# Minibinder contacts on a Hymenobacter phage head closure protein

The binder covers a patch of strands and adjoining loops on a phage head closure protein from Hymenobacter. Prolines, threonines, a leucine and a tyrosine line this surface, alongside arginines and the end of the chain.

Target sequence: MSNIGKRDRQIQLQAPAPAAQDAFGQPVGAPTYADQGTEFAQVIYPTAGQELVQAAQQTAVQPVQFVLRYRADVRPTWQIDFEGTLHLITAVTEIGRRQGLTLTTQRRG

Starting design, a helical minibinder of 74 residues: SVREIVRGFVRLSSPEDAEAYAEEHLSAVAGDEEVGTHFQVALALLQSAESEEDRREVVAVMKLRFRAWLRQNQ

Computed backbone of the complex, before any changes:
Amino acid sequence: MSNIGKRDRQIQLQAPAPAAQDAFGQPVGAPTYADQGTEFAQVIYPTAGQELVQAAQQTAVQPVQFVLRYRADVRPTWQIDFEGTLHLITAVTEIGRRQGLTLTTQRRG
Amino acid sequence: SVREIVRGFVRLSSPEDAEAYAEEHLSAVAGDEEVGTHFQVALALLQSAESEEDRREVVAVMKLRFRAWLRQNQ
Repeated sequence: MSNIGKRDRQIQLQAPAPAAQDAFGQPVGAPTYADQGTEFAQVIYPTAGQELVQAAQQTAVQPVQFVLRYRADVRPTWQIDFEGTLHLITAVTEIGRRQGLTLTTQRRG
Repeated sequence: SVREIVRGFVRLSSPEDAEAYAEEHLSAVAGDEEVGTHFQVALALLQSAESEEDRREVVAVMKLRFRAWLRQNQ
């Protein structure tokens, strides 16, 4: 079984960038996210049991996991654009010793 | 109101205050899908962060996300 064969979907990783500031140090404009590359990932959707736990914790948002190659630079404050929908990272988990990453996310909206 | 709860978060500066605030108000914002998601994400990241520097980064990013929401929901 090849983990690379399971990583057949594409995601765009995005890192937060500071907003521009006016003369008083106040942010101007909308916050931006900078493209940090496209990766192939396995997409893992929640099971029915996981959905019940999330509902009991007063959230309707289903966690989605992305499994991709190892990268040392991914921060929990990044986000993912997957098929036009933003996913907010809630955990960055290393697979083995630098064998890969699992990004646990909550879909926005 | 959900808007006033979001304004309250943006005024906080310490990760400890932000975590307690998010826990206190999660149920009140849960009916708003976007804000509820943001509060859940904030709690998950603050509870799992490994250092105080990481916790401060989480707070800064969550404030950025909430300021964007406030502008869009005037």

All structures here are modeled, and every statement about binding is a prediction from those models rather than a measurement. Each candidate is built on the current lead, initially the starting design, and compared with it.

## Helix 3 and neighboring positions

Candidate 1 combines E33L, T37Q and L64A and is expected to be a weaker binder. In the current lead, binder E33 rests against the target's terminal G109, and binder T37, also in helix 3, grazes target V61, L88, Q106 and R107. Binder L64 in helix 4 lies on target P31. Alanine may be too short to keep that contact, but the candidate has no reliable placement to show this.

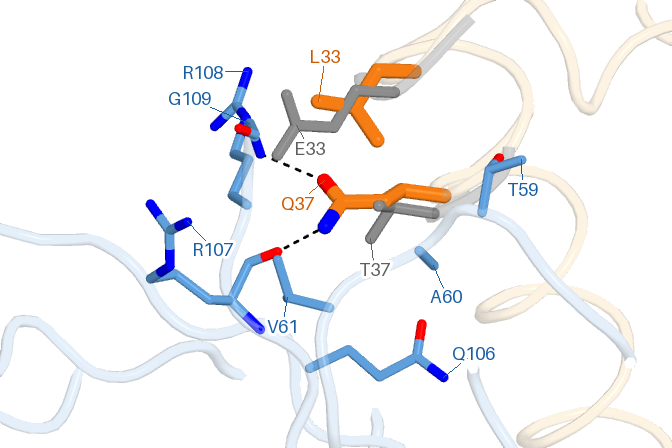
T37Q and E33L near target V61, Q106, R107, R108 and G109, with old side chains in gray, new ones in orange and target residues in blue. The close-ups each come from a single predicted structure, whose polar contacts are dashed; the text counts only contacts that most of the models share.

Candidate 2, with S27G, V41E and D54E, is also expected to bind more weakly. Binder V41 sits against target L88 and T90, binder D54 forms a salt bridge with target R75, and binder S27 in helix 2 has no lasting target contact. The new contacts are uncertain. A charge beside the target's leucine could be costly, and glycine could loosen helix 2.

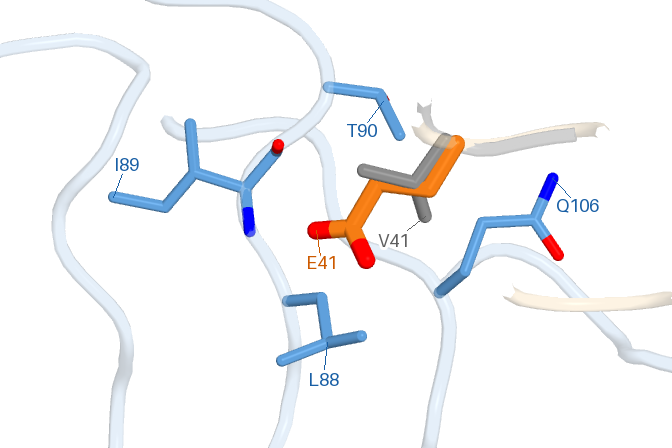
V41E beside target L88, I89, T90 and Q106, overlaid on the earlier design's pose.

E33Y and L64I give candidate 3 a weaker predicted interaction. They alter the side chains facing target G109 and P31, respectively, and the model no longer settles on a bound position. Tyrosine's bulk or isoleucine's branching near the backbone may fit poorly.

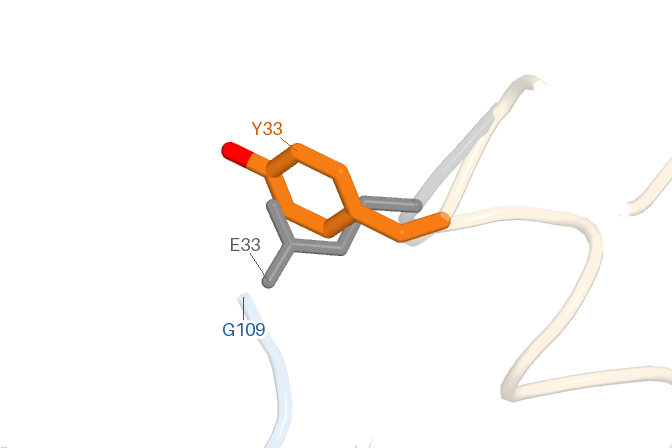
E33Y near target G109, overlaid on the earlier design's pose.

Candidate 4 carries A30H, E34R and A44L and is expected to be a weaker binder. The small binder residues A30 and A44 lie against target Q58 and T90, respectively, while binder E34 brushes target R108. The new arrangement is unclear, but larger side chains could crowd the alanine sites, and arginine would bring like charges together.

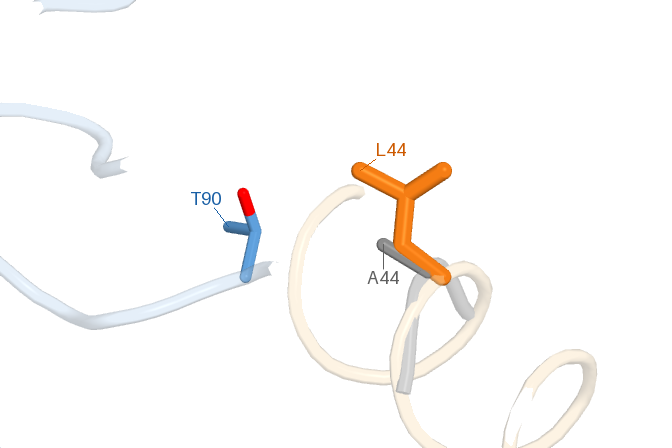
A44L beside target T90.

A much weaker binder is expected from candidate 5, which pairs S27E with T37S. Binder S27 has no regular partner on the target and binder T37 makes only glancing contact, yet the variant cannot be placed with confidence. These contacts do not explain so large a loss.

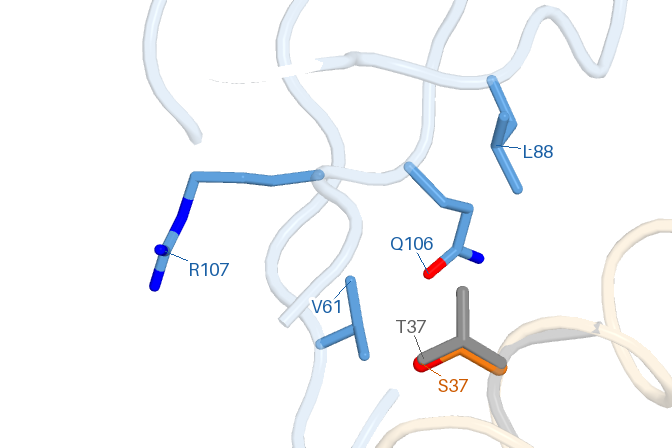
T37S near target V61, L88, Q106 and R107, overlaid on the earlier design's pose.

## The polar side chains of helix 4

Candidate 6 introduces D54E and R65N and is expected to bind far more weakly. In the current lead, binder D54 pairs with target R75, and binder R65 hydrogen bonds to target Y33 and the backbone of target T77. Glutamate keeps the charge at position 54, whereas asparagine gives up both arginine's charge and its reach. That makes R65N the likelier cause, though no dependable structure confirms it.

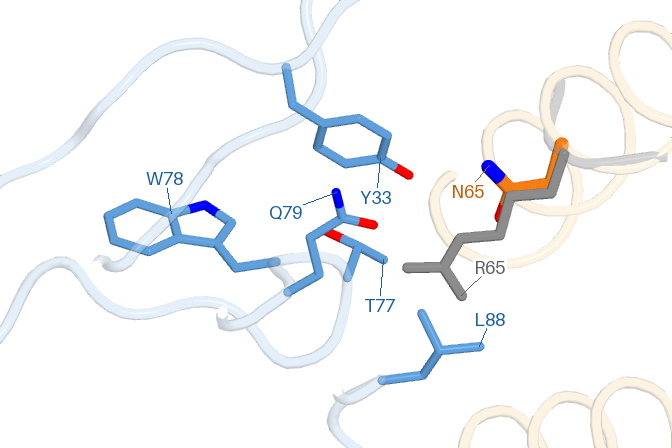
R65N among target Y33, T77, W78, Q79 and L88, overlaid on the earlier design's pose.

With E33A and E57D, candidate 7 is likewise expected to be a much weaker binder. Binder E57 forms a salt bridge with target R75 and both touches and hydrogen bonds to target T77. Aspartate is one carbon shorter and may not reach both partners, while alanine at binder position 33 offers less to target G109. The variant's own contacts are unresolved.

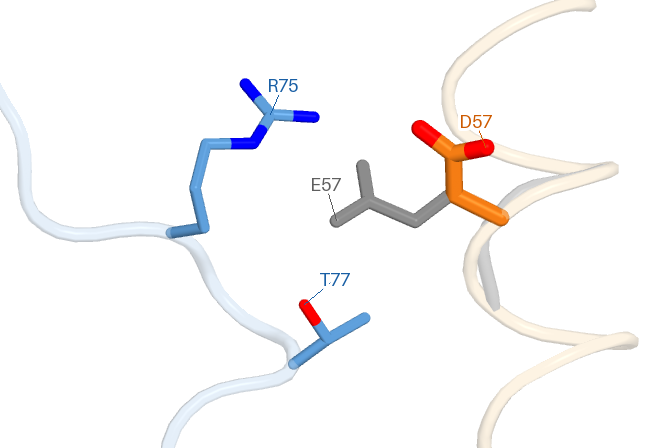
E57D with target R75 and T77, overlaid on the earlier design's pose.

## Packing surfaces and the supporting helices

Candidate 8 brings together V35A, H38D and L64M and is expected to be a stronger binder. Where binder H38 only skims target L88 and R108, the new aspartate lies against R108 and forms a salt bridge with it. Binder M64 keeps the contact with target P31 and extends to target P16 and Y33, plausibly because a flexible, unbranched chain can settle among their rings. Binder position 35 stays off the interface.

Nearby, binder E34 and T37 now press against target R108, and T37 also meets target Q106. No single mutation can take the credit, and all three pass into the current lead.

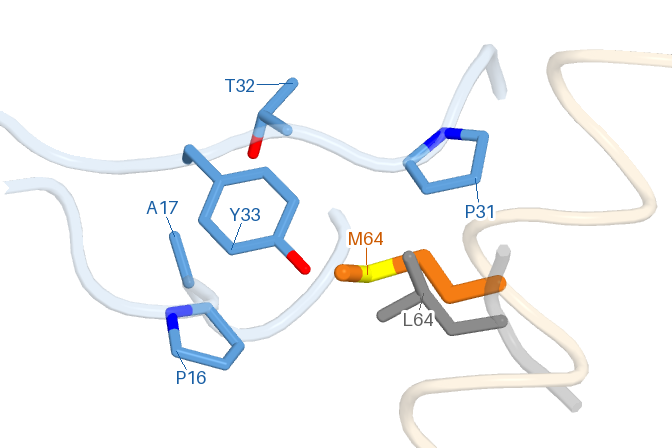
L64M among target P16, A17, P31, T32 and Y33.

Candidate 9, carrying E34S and L45V, is expected to bind much more weakly. Both mutations shorten helix 3 side chains: binder E34 lies along target R108, and binder L45 covers target P76 and T90. No trustworthy pose emerges, but serine and valine may fall short of those partners.

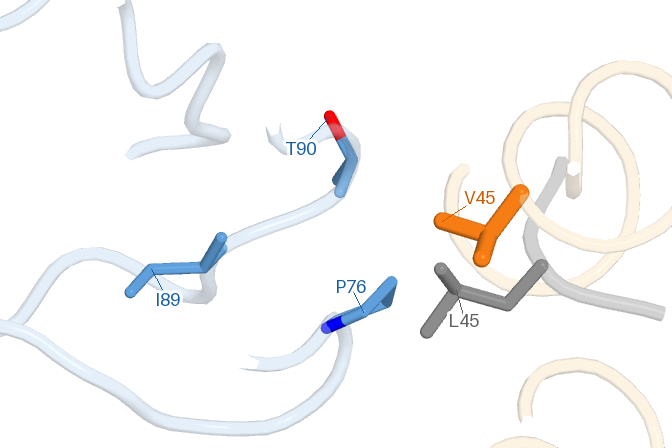
L45V beside target P76, I89 and T90.

V10L and S27A make candidate 10 a stronger binder in the prediction, and it becomes the current lead. Neither binder position, in helices 1 and 2 respectively, has a persistent target contact before or after, so direct contacts do not explain the gain. Leucine and alanine both favor helices and might steady the fold.

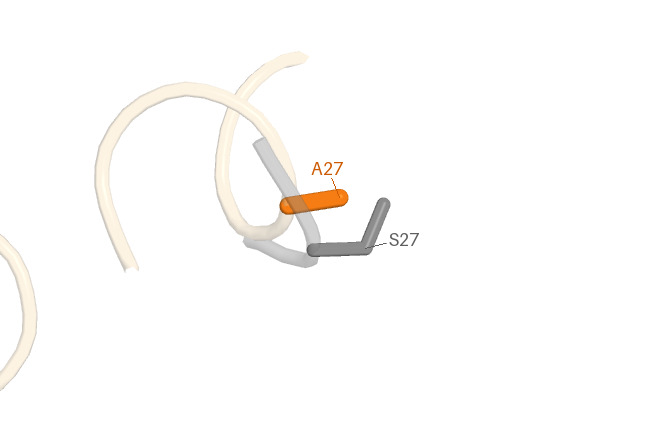
S27A, with no target residue close enough to be drawn.

## The strand face and its flanking arginines

Candidate 11 has V61I and R65I and is expected to be a far weaker binder. Binder V61 nestles against target P16 and T77. In the current lead, binder R65 touches target L88 and hydrogen bonds to target Y33 and the backbones of target T77 and W78. Although the new placement is uncertain, an isoleucine side chain cannot supply those hydrogen bonds, and extra bulk at position 61 may add strain.

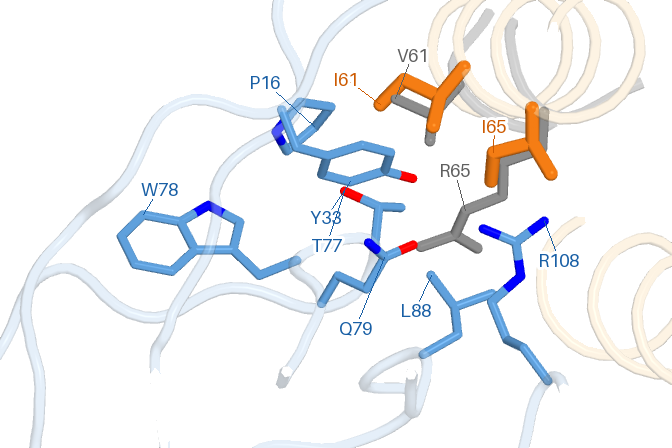
R65I and V61I near target P16, Y33, T77, W78 and L88.

For candidate 12, with E34R, V41I and D54W, the expectation is again much weaker binding. Binder E34 and D54 form salt bridges with target R108 and R75, respectively, and binder V41 contacts target L88, T90 and Q106. Reversing one charge and replacing the other with a large ring probably removes both bridges, though the model gives no firm picture.

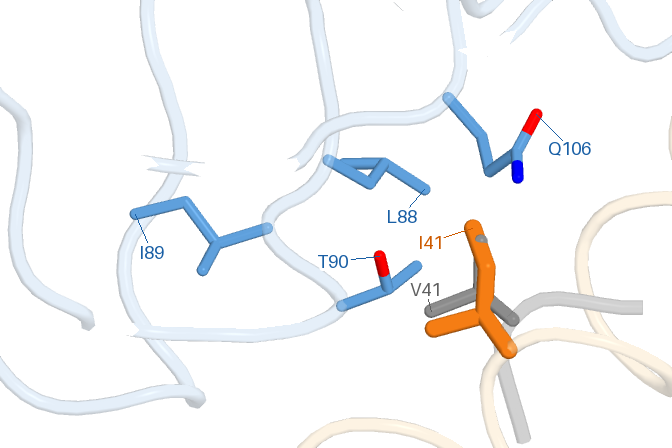
V41I beside target L88, I89, T90 and Q106.

Candidate 13 combines V41I, L45F and E57A and is expected to be a much weaker binder. Binder V41 and L45 both lean on target T90, so enlarging them together may overfill the space. Alanine also lacks the carboxylate that binder E57 presents to target R75 and T77. The bound geometry is in doubt, and these effects cannot be separated.

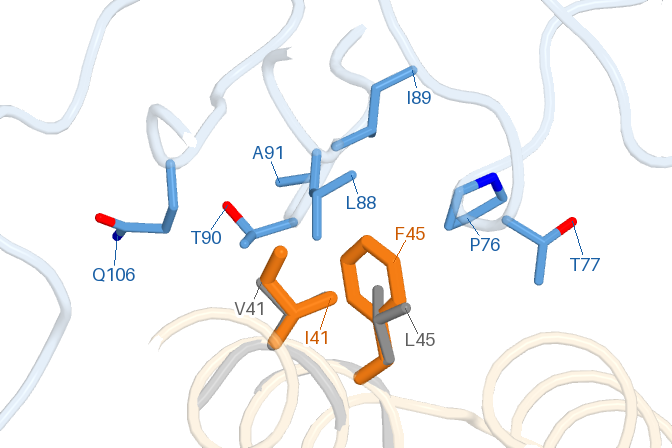
L45F and V41I near target P76, L88, T90 and Q106, overlaid on the earlier design's pose.

Far weaker binding is also predicted for E34D and E57I in candidate 14, which has no well-defined position on the target. The shorter acid at binder position 34 may meet target R108 less well. Isoleucine at position 57 could offer packing, but neither the salt bridge to target R75 nor the hydrogen bond to target T77.

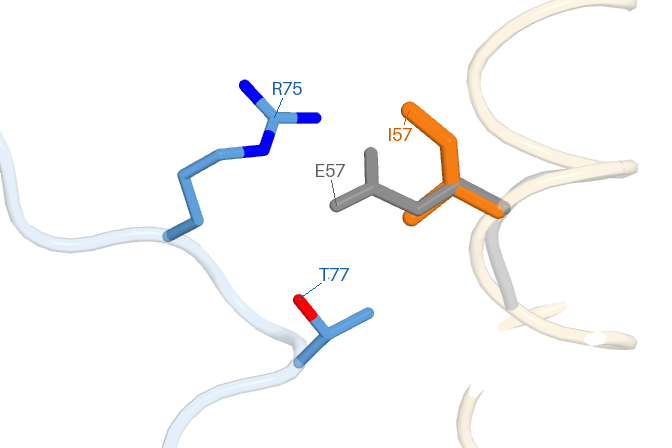
E57I with target R75 and T77, overlaid on the earlier design's pose.

## The target's C-terminus and the site around its Y33

Candidate 15 pairs E33Q with F66L and is expected to be a stronger binder. In the current lead, binder E33 only just reaches target G109. Glutamine hydrogen bonds to the backbones of target R107 and G109 and lies against target R108 and G109. Its amide can donate hydrogen bonds, which charged glutamate cannot, and this may suit the exposed backbone.

Binder position 66 has no steady target contact in either form. Elsewhere, binder M64 gains contact with target T32, binder A44 leaves target T90, and binder R65 loses its bond to the backbone of target W78. The contacts point toward E33Q, but F66L may contribute, and both join the current lead.

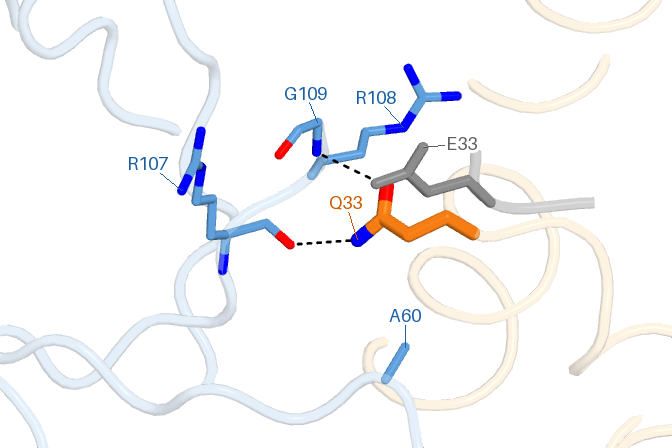
E33Q near target A60, R107, R108 and G109.

With T37S and R65L, candidate 16 is expected to bind much more weakly. Binder T37 rests on target R108, while binder R65 lies against target Y33 and L88 and hydrogen bonds to the target's Y33 and T77 backbone. The replacements cannot be located reliably, but losing threonine's methyl group or arginine's hydrogen bonds could each matter.

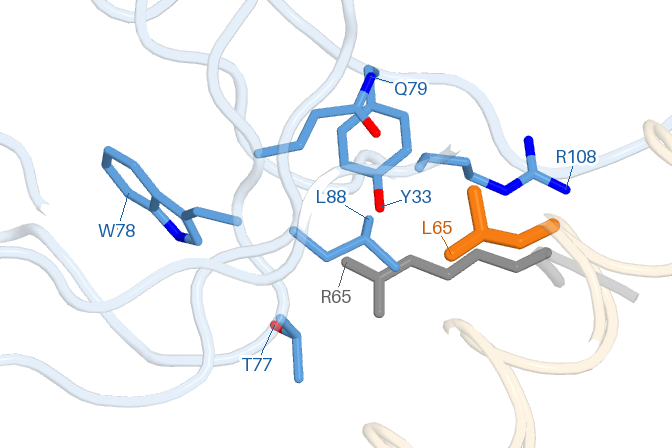
R65L among target Y33, T77, W78, Q79, L88 and R108.

Candidate 17 carries Q33D, L45F and R65W and is expected to be a far weaker binder. Aspartate removes the amide that bonds to the backbone of target R107 and G109. Phenylalanine may crowd target P76 and T90, and rigid tryptophan is unlikely to copy arginine's bonds to target Y33 and T77. Without a secure pose, these remain inferences.

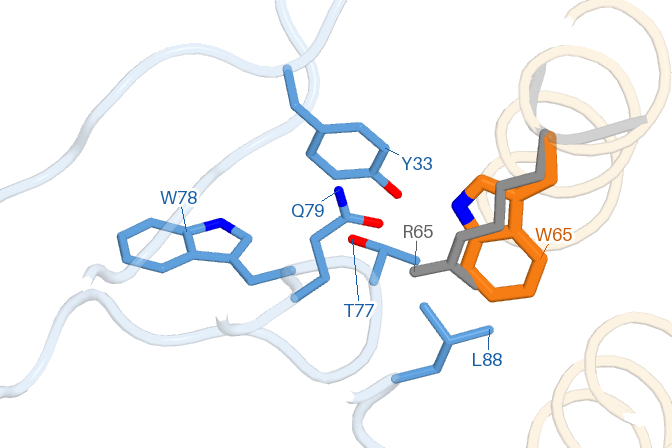
R65W among target Y33, T77, W78, Q79 and L88, overlaid on the earlier design's pose.

## The whole interface

The best design overall is candidate 15, which carries V10L, S27A, E33Q, V35A, H38D, L64M and F66L. Its interface is modeled with confidence, and it is expected to be a much stronger binder than the starting design.

Final sequence: SVREIVRGFLRLSSPEDAEAYAEEHLAAVAGDQEAGTDFQVALALLQSAESEEDRREVVAVMKMRLRAWLRQNQ

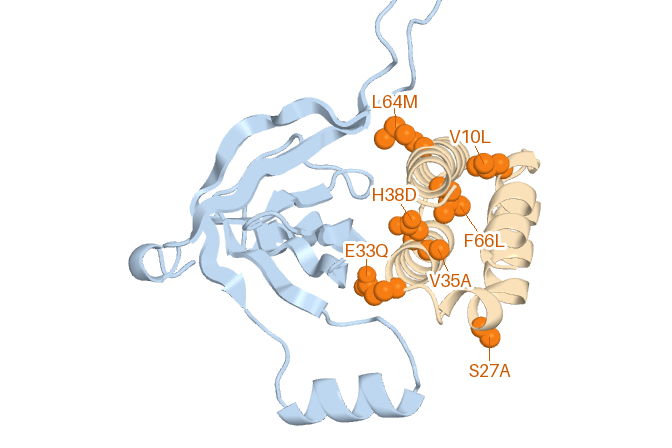
The final complex, with the target in pale blue, the binder in pale orange and side chains that differ from the start as orange spheres.

The predictions favor an interface carried by binder helices 3 and 4. On helix 3, they favor a neutral amide at position 33 for the target's terminal backbone, with acids at 34 and 38 and threonine at 37 around target R108. Medium-sized nonpolar side chains, binder V41 and L45, cover target L88, T90 and P76. On helix 4, they favor binder D54 and E57 facing target R75, valine at 61 on target P16 and T77, flexible methionine at 64 among the target's rings, and arginine at 65 bonding to the target's Y33 and T77 backbone.

They disfavor shortening binder E34, T37 or E57, removing the acids that face the target's arginines, adding charge or bulk at 41, resizing 45, and replacing R65. Every candidate changes several residues, so these preferences are inferred from combinations of mutations.